# Side-chain changes in a minibinder against a putative bacterial transcriptional regulator

The target is a putative transcriptional regulator from bacteria.

Target sequence: MVETDAFVAISDPNRRYLLEELRRGPKTVNELASGLPISRPAVSQHLKALLDAQLVSVKSEGTRRIYAVDDSGFFHLNLWLDQFWNE

Starting binder sequence: SREAKRAEIAALGVKNRRLMRQYKALGAQLEAAIEAGDSKRKVRRIRKAYNKKWSQMVKVILRFVKLMVELQ

A model of the two together, with the target as the first chain:
Amino acid sequence: MVETDAFVAISDPNRRYLLEELRRGPKTVNELASGLPISRPAVSQHLKALLDAQLVSVKSEGTRRIYAVDDSGFFHLNLWLDQFWNE
Amino acid sequence: SREAKRAEIAALGVKNRRLMRQYKALGAQLEAAIEAGDSKRKVRRIRKAYNKKWSQMVKVILRFVKLMVELQ
């Protein structure tokens, strides 16, 4: 299920950090990597995992890629959580 | 402690429900302000509150998942 995939994707603390930064506004890979003690390729790999889980989206602006939270993925996860809390 | 984490998870649910209601109300206010042709300053103020509410909801979701992982 998409909710299960999204849940697994955000179980990693580095991926949660990336989402916290993107929650505050769209950012490039360079901006995101500056706050983590892991390599830029590792940050890109985490972002790819979040993209595959539909938790982030990416736009190309010239030579730069701008990442942002994807409302659709979080909307579906929020629906799952609402059912969890009401049961 | 596991008990404290379960209590926090329950509290997050209450908070998320409240945030969702506020988010929907702000969305409706934003739509109405734009449609009414309200001042750019008023629209910008409502949009900031709307975006802040969404950000708070994402934060709740991230905290919830962190706690669920810790309980496993």

All structures and binding outcomes described here are computational predictions, and none has been measured.

## K66E

If K66E goes ahead, the starting design is predicted to be matched as a binder of the target. K66, in the binder's second helix, lies against target R16, as does the glutamate, while binder L62 gains contact with target F74. Reversing the charge beside an arginine might seem attractive, but no salt bridge appears. The starting design remains the running best.

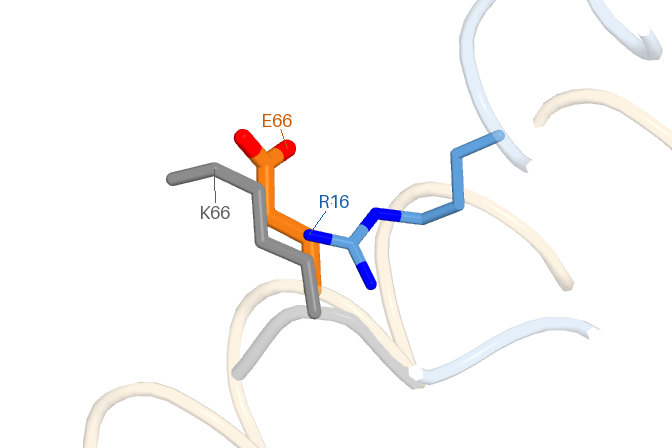
K66E beside target R16, with the old side chain in gray, the new one in orange and the target residue in blue. Only one of the repeated predictions is pictured each time, with dashes for its possible hydrogen bonds; the text follows the consensus of the predictions, so the two can differ.

## K59Y

The short version for K59Y: likely no change in predicted binding. Binder K59, in helix 2, rests against target R23, bringing positive charges together. Tyrosine removes that repulsion but only grazes target E20 and R23, and binder M68 loses target F7. Charge relief and lost packing may cancel, and the change is set aside.

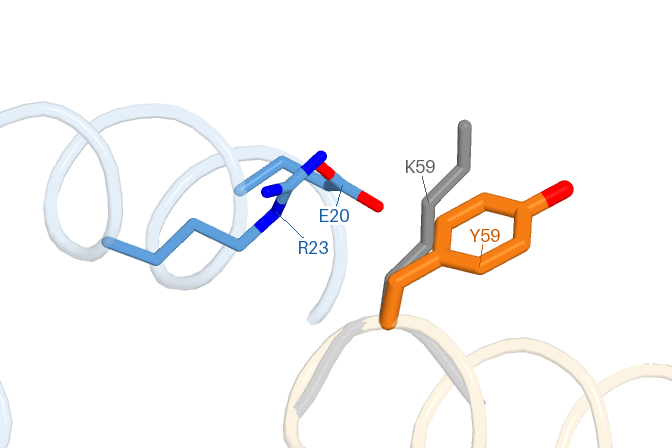
K59Y with target E20 and R23.

## F64Y

It seems from the modelling that the F64Y variant binds about as strongly as the running best. Binder F64, in helix 2, meets a hydrophobic patch of target W80, L81, F84 and W85. Tyrosine retains only L81 and W85, and the backbone hydrogen bond from binder I9 to target W85 disappears. These losses carry no evident cost, but the candidate is not kept.

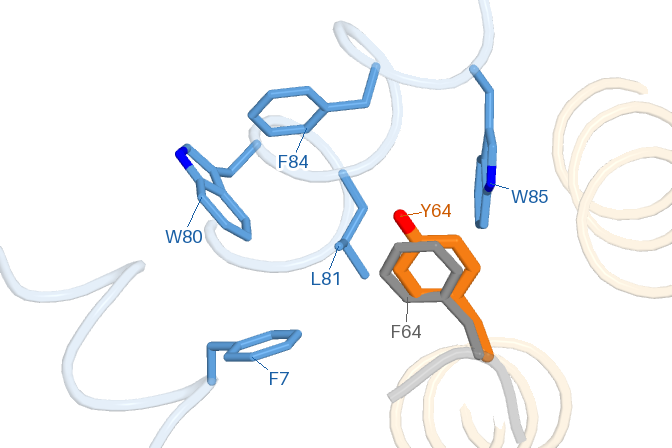
F64Y among target F7, W80, L81, F84 and W85.

## L62Y

If L62Y goes ahead, the running best is expected to be the better binder. Binder L62, in helix 2, sits against target L19 and E20. The tyrosine candidate cannot be placed reliably on the target, so its contacts are unknown. A plausible reading is that the site lacks room for a long, rigid ring. Leucine stays.

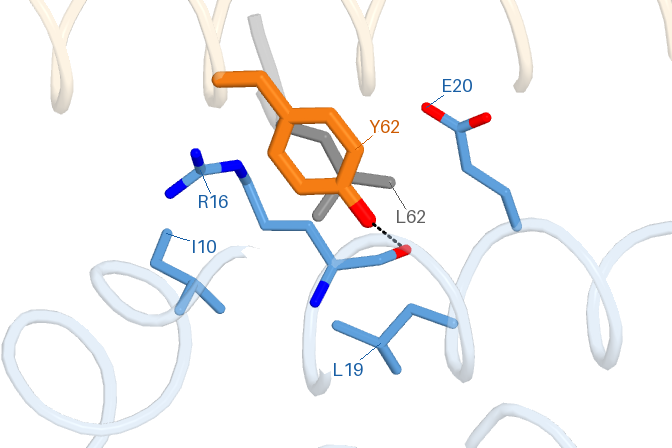
L62Y near target I10, R16, L19 and E20.

## L12I

The short version for L12I: no change expected in binding. L12, in the binder's first helix, only brushes target W85. Isoleucine makes fuller contact with the indole, and binder R17 gains a salt bridge with target D82. The added contacts bring no clear advantage, and the change is not carried forward.

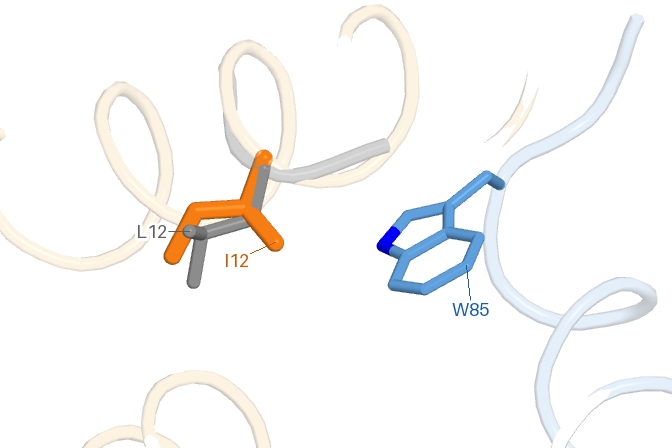
L12I beside target W85.

## L12V

The L12V variant seems, in the prediction, to bind about as strongly as the running best. The shorter valine has no consistent contact with the target. Binder R17 comes to lie against target W85, while binder I9 loses its backbone hydrogen bond to that residue. Taken with L12I, this suggests that position 12 contributes little, and leucine is retained.

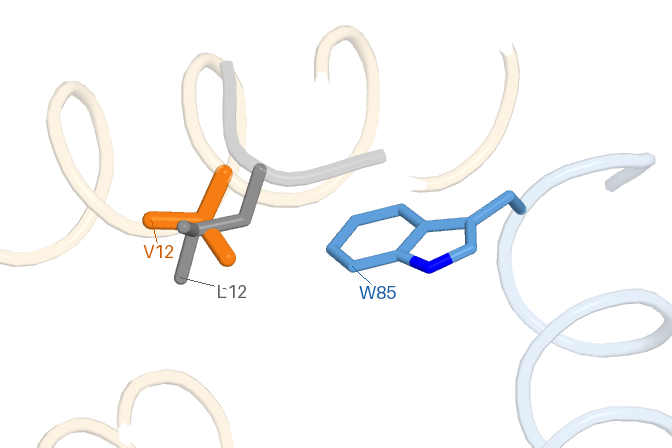
L12V with target W85.

## F64N

If F64N goes ahead, the candidate is predicted to match the running best. The small, polar asparagine keeps target W85 but gives up W80, L81 and F84. Binder V65 and M68 gain contact with target L81, and binder L62 with target F74, so neighbouring side chains may compensate for the missing ring. The change is not adopted.

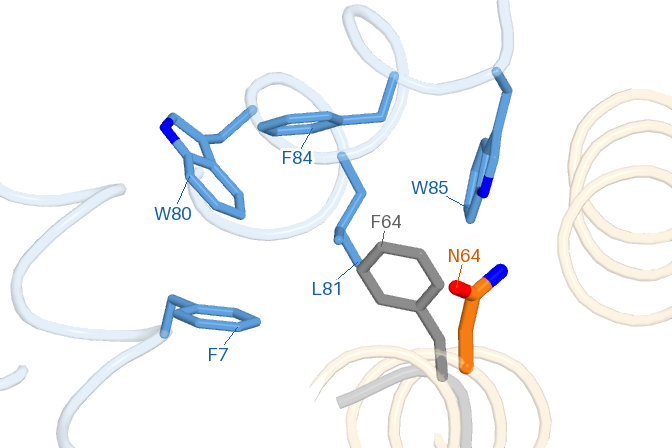
F64N among target F7, W80, L81, F84 and W85.

## F64I

The short version for F64I: better predicted binding. Of the target patch that phenylalanine covers, isoleucine touches only W85. Binder R17 also settles against that tryptophan, while binder N16 loses its contact with it and binder I9 its backbone hydrogen bond. The contacts do not explain the gain, since asparagine likewise touches only W85, though a side chain both compact and hydrophobic may fit best. This candidate becomes the running best.

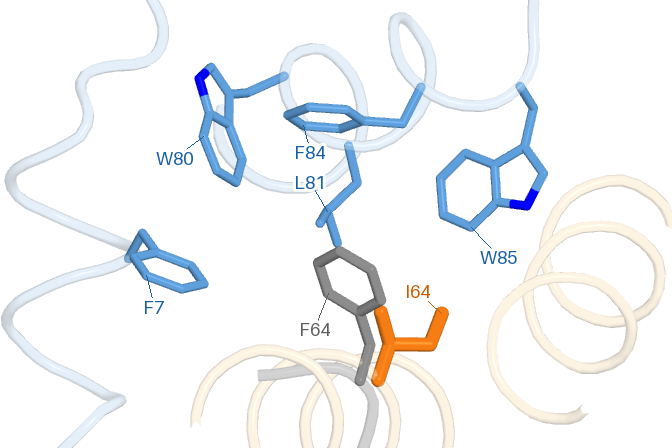
F64I with target F7, W80, L81, F84 and W85.

## W54L

It seems from the modelling that the W54L variant binds far more strongly than the running best. Binder W54, in helix 2, hydrogen-bonds to target D71 and lies against D71 and F74, whereas leucine contacts target V69 and D71. Binder Y23 now supplies the hydrogen bond to D71 and rests against target D71 and F75, although binder I61 loses target N78 and L81. Removing the bulky indole probably lets Y23 reach the target. W54L is carried forward with F64I.

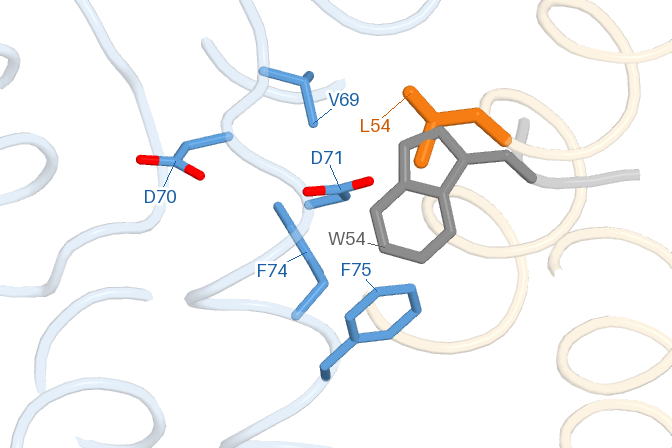
W54L near target V69, D70, D71, F74 and F75.

## M20E

If M20E goes ahead, the running best is predicted to be outperformed. Binder M20, in helix 1, lies along target F75 and N78. Glutamate preserves that packing and adds a hydrogen bond to N78, while binder K24 gains contact with F75. Its methylene groups plausibly stand in for methionine while its carboxylate accepts a bond from the asparagine amide. The running best is now M20E/W54L/F64I.

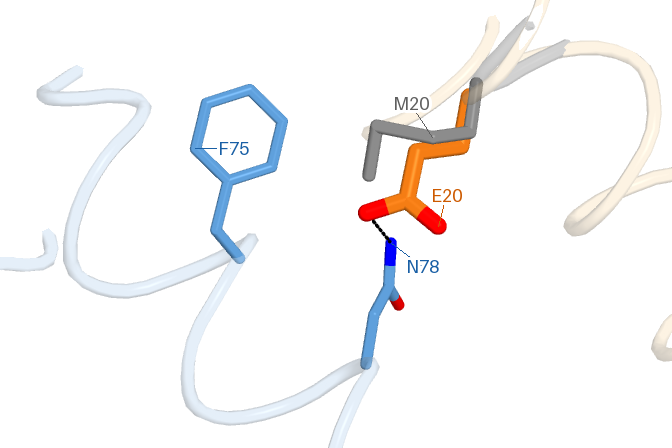
M20E beside target F75 and N78.

## M57T

The short version for M57T: worse binding is expected. Binder M57, in helix 2, lightly touches target F74, F75 and N78, and threonine skims only N78. The bonds from binder R17 to target D82 and from binder Y23 to target D71 are lost, and binder E20 leaves target F75 and sits near the like-charged D82. Binder Y50 and L54 gain interactions with D71, apparently too little to compensate. Methionine may support the surrounding interface, and it is retained.

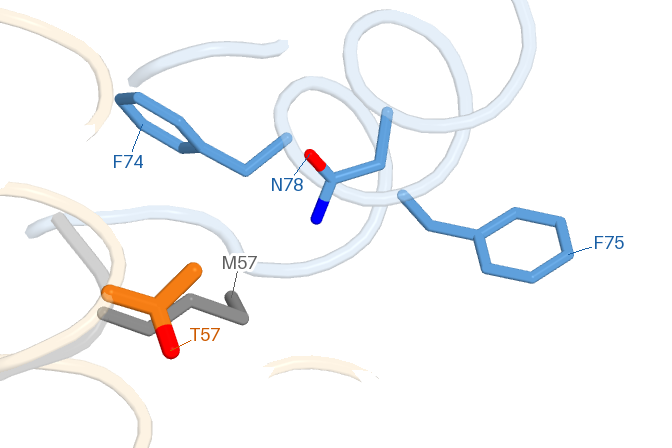
M57T with target F74, F75 and N78.

## G13V

The G13V variant appears, as modelled, to bind about as strongly as the running best. Binder G13, in helix 1, scarcely reaches target W85, and valine provides a side chain to rest on it. However, binder I64 trades W85 for target L81, and binder K66 loses target R16. Contact seems to be merely redistributed, and glycine stays.

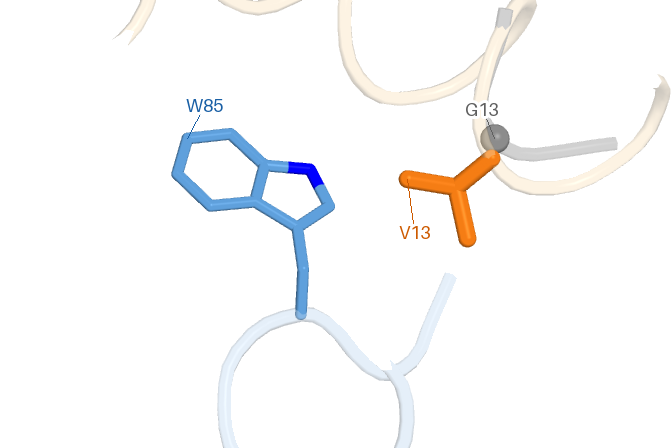
G13V beside target W85.

## L62W

If L62W goes ahead, the running best is predicted to be the better binder by far. Binder L62 at this stage nestles among target I10, R16, L19 and E20. With tryptophan, no dependable arrangement of the complex emerges. As with tyrosine, crowding is the likely cause, and the larger ring fits the larger penalty. The change is rejected.

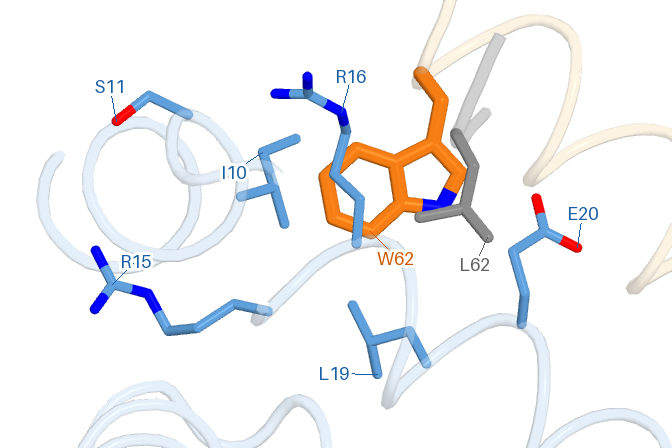
L62W among target I10, S11, R15, R16, L19 and E20.

## I61A

The short version for I61A: likely no change in computed binding. Binder I61, in helix 2, contacts target F74 and L77, and alanine keeps only F74. Binder M57, I64 and V65 pick up target F75, L81 and L77, respectively, while binder E20 loses its packing against target N78. The neighbours may make up for the smaller side chain. Isoleucine is retained.

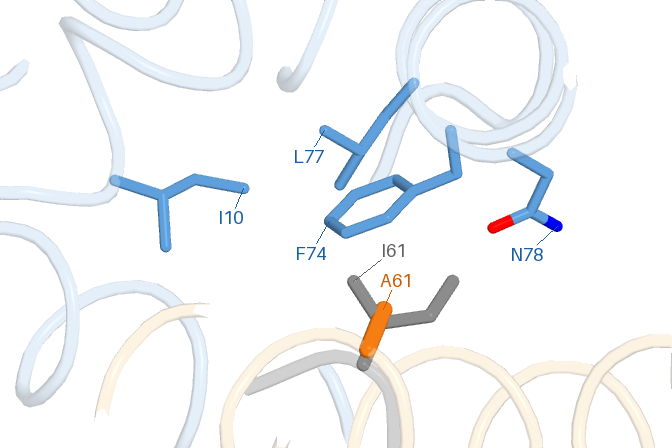
I61A near target I10, F74, L77 and N78.

## K24M

It seems that the K24M variant has about the same predicted affinity as the running best. Lysine and methionine at this helix 1 position both lie against target F75, and nothing shifts elsewhere. The ring probably needs only a flexible nonpolar stretch beside it, which either residue offers. The change is not kept.

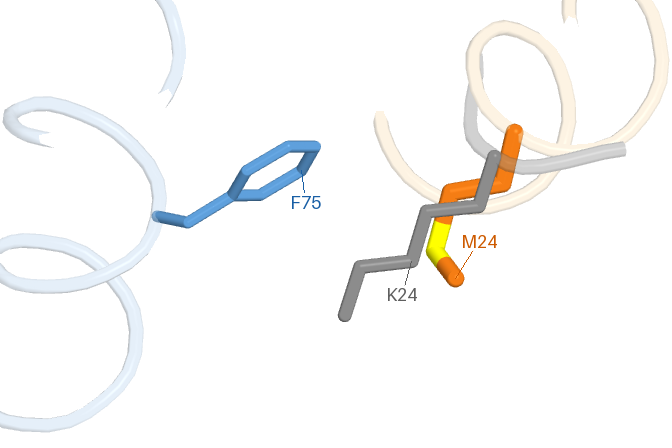
K24M beside target F75.

## E20D

If E20D goes ahead, the running best is expected to remain the stronger binder. Binder E20 lies along target F75 and hydrogen-bonds to target N78, whereas aspartate hardly reaches N78. Binder R17 loses its salt bridge to target D82, and binder Y23 and M68 lose target F75 and W80, respectively, although binder Y50 and L54 gain interactions with target D71. With the charge unchanged, shorter reach is the likely problem. Glutamate stays.

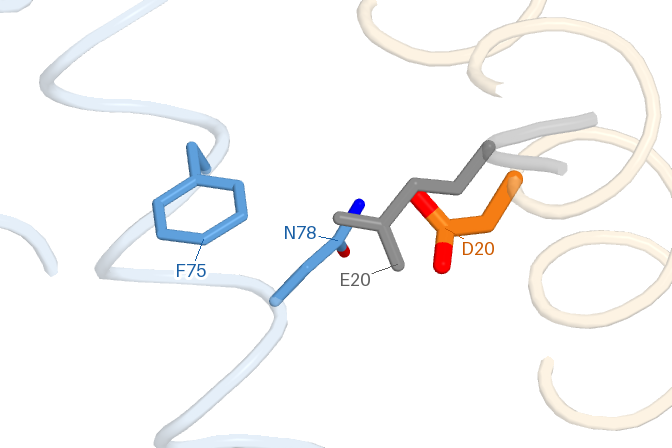
E20D with target F75 and N78.

## K66E on the M20E/W54L/F64I background

The short version for K66E in this setting: again no predicted change in binding. Glutamate leans on target R16 just as lysine does, and no other contact changes. The agreement between backgrounds suggests that the sign of the charge matters little here. Lysine is retained.

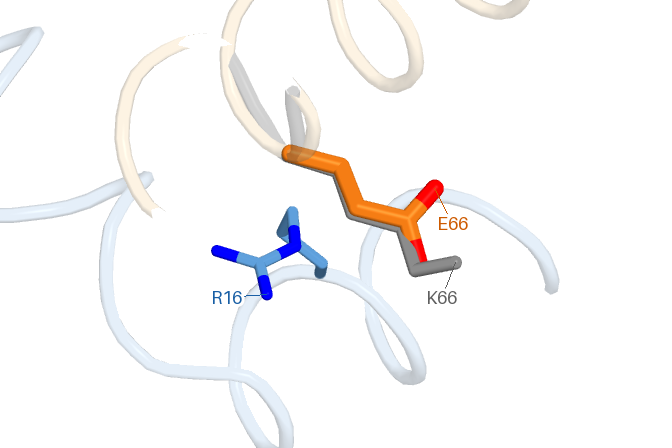
K66E next to target R16.

## R17L

The R17L variant seems, by prediction, to bind about as strongly as the running best. Binder R17, in helix 1, forms a salt bridge with target D82 and rests on target W85. Leucine keeps only the tryptophan contact. The bridge thus appears dispensable, so its loss alone is unlikely to explain M57T or E20D. The change is not carried forward.

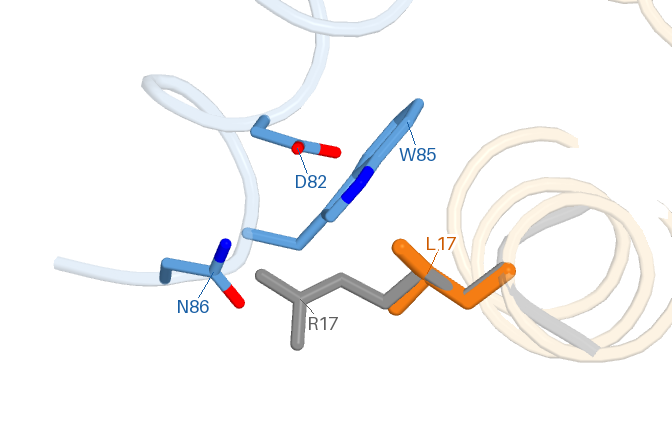
R17L with target D82, W85 and N86.

## S55W

If S55W goes ahead, the running best is predicted to be much the better binder. Binder S55, in helix 2, sits against target R23 and hydrogen-bonds to both its backbone and its side chain. Tryptophan keeps the packing and the backbone bond but loses the side-chain bond, and binder L62 loses target R16. Binder K59 no longer has its charge close to R23, but the missing bond and added bulk probably outweigh that relief. Serine stays.

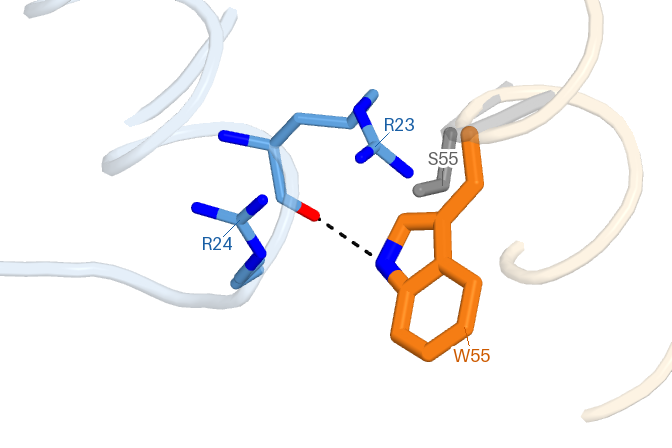
S55W beside target R23 and R24.

## M20E/W54L/F64I

The best design overall carries M20E/W54L/F64I. It is predicted to bind far better than the starting design, and its interface is modelled with confidence.

Final binder sequence: SREAKRAEIAALGVKNRRLERQYKALGAQLEAAIEAGDSKRKVRRIRKAYNKKLSQMVKVILRIVKLMVELQ

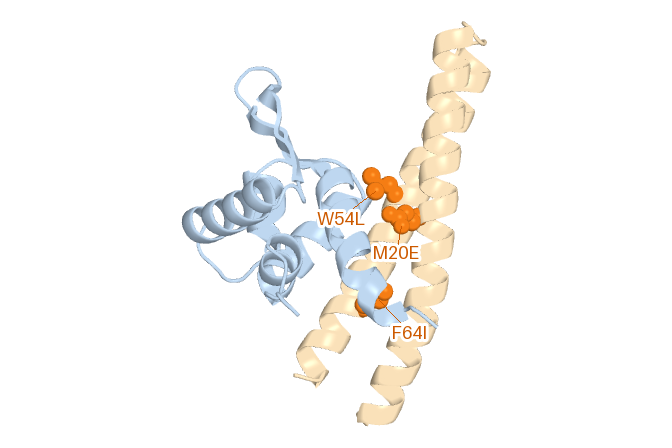
The whole final complex, with the target in pale blue, the binder in pale orange and the side chains that differ from the start as orange spheres.

The predictions favor a largely aliphatic face on binder helix 2. Binder V58, I61, L62, V65 and M68 cover a surface that includes target F7, I10, L19, F74, L77, W80, L81 and F84, although position 61 tolerates alanine. Isoleucine is preferred at binder position 64, against target W85. Leucine is strongly preferred to tryptophan at 54, where it meets target V69 and appears to let binder Y23 engage target D71 and F75.

Among polar contacts, the predictions favor a small hydrogen-bonding serine at binder position 55, facing target R23, and a glutamate at 20, long enough to bond to target N78 while lying along F75. Methionine is favored over threonine at 57 despite its light contacts. Binder positions 12, 13, 17, 24, 59 and 66 accept the substitutions tried, with no predicted benefit from added hydrophobicity or altered charge. The changes to avoid are shortening the binder's side chains at 20 and 57 and, above all, placing large aromatic rings at 55 or 62.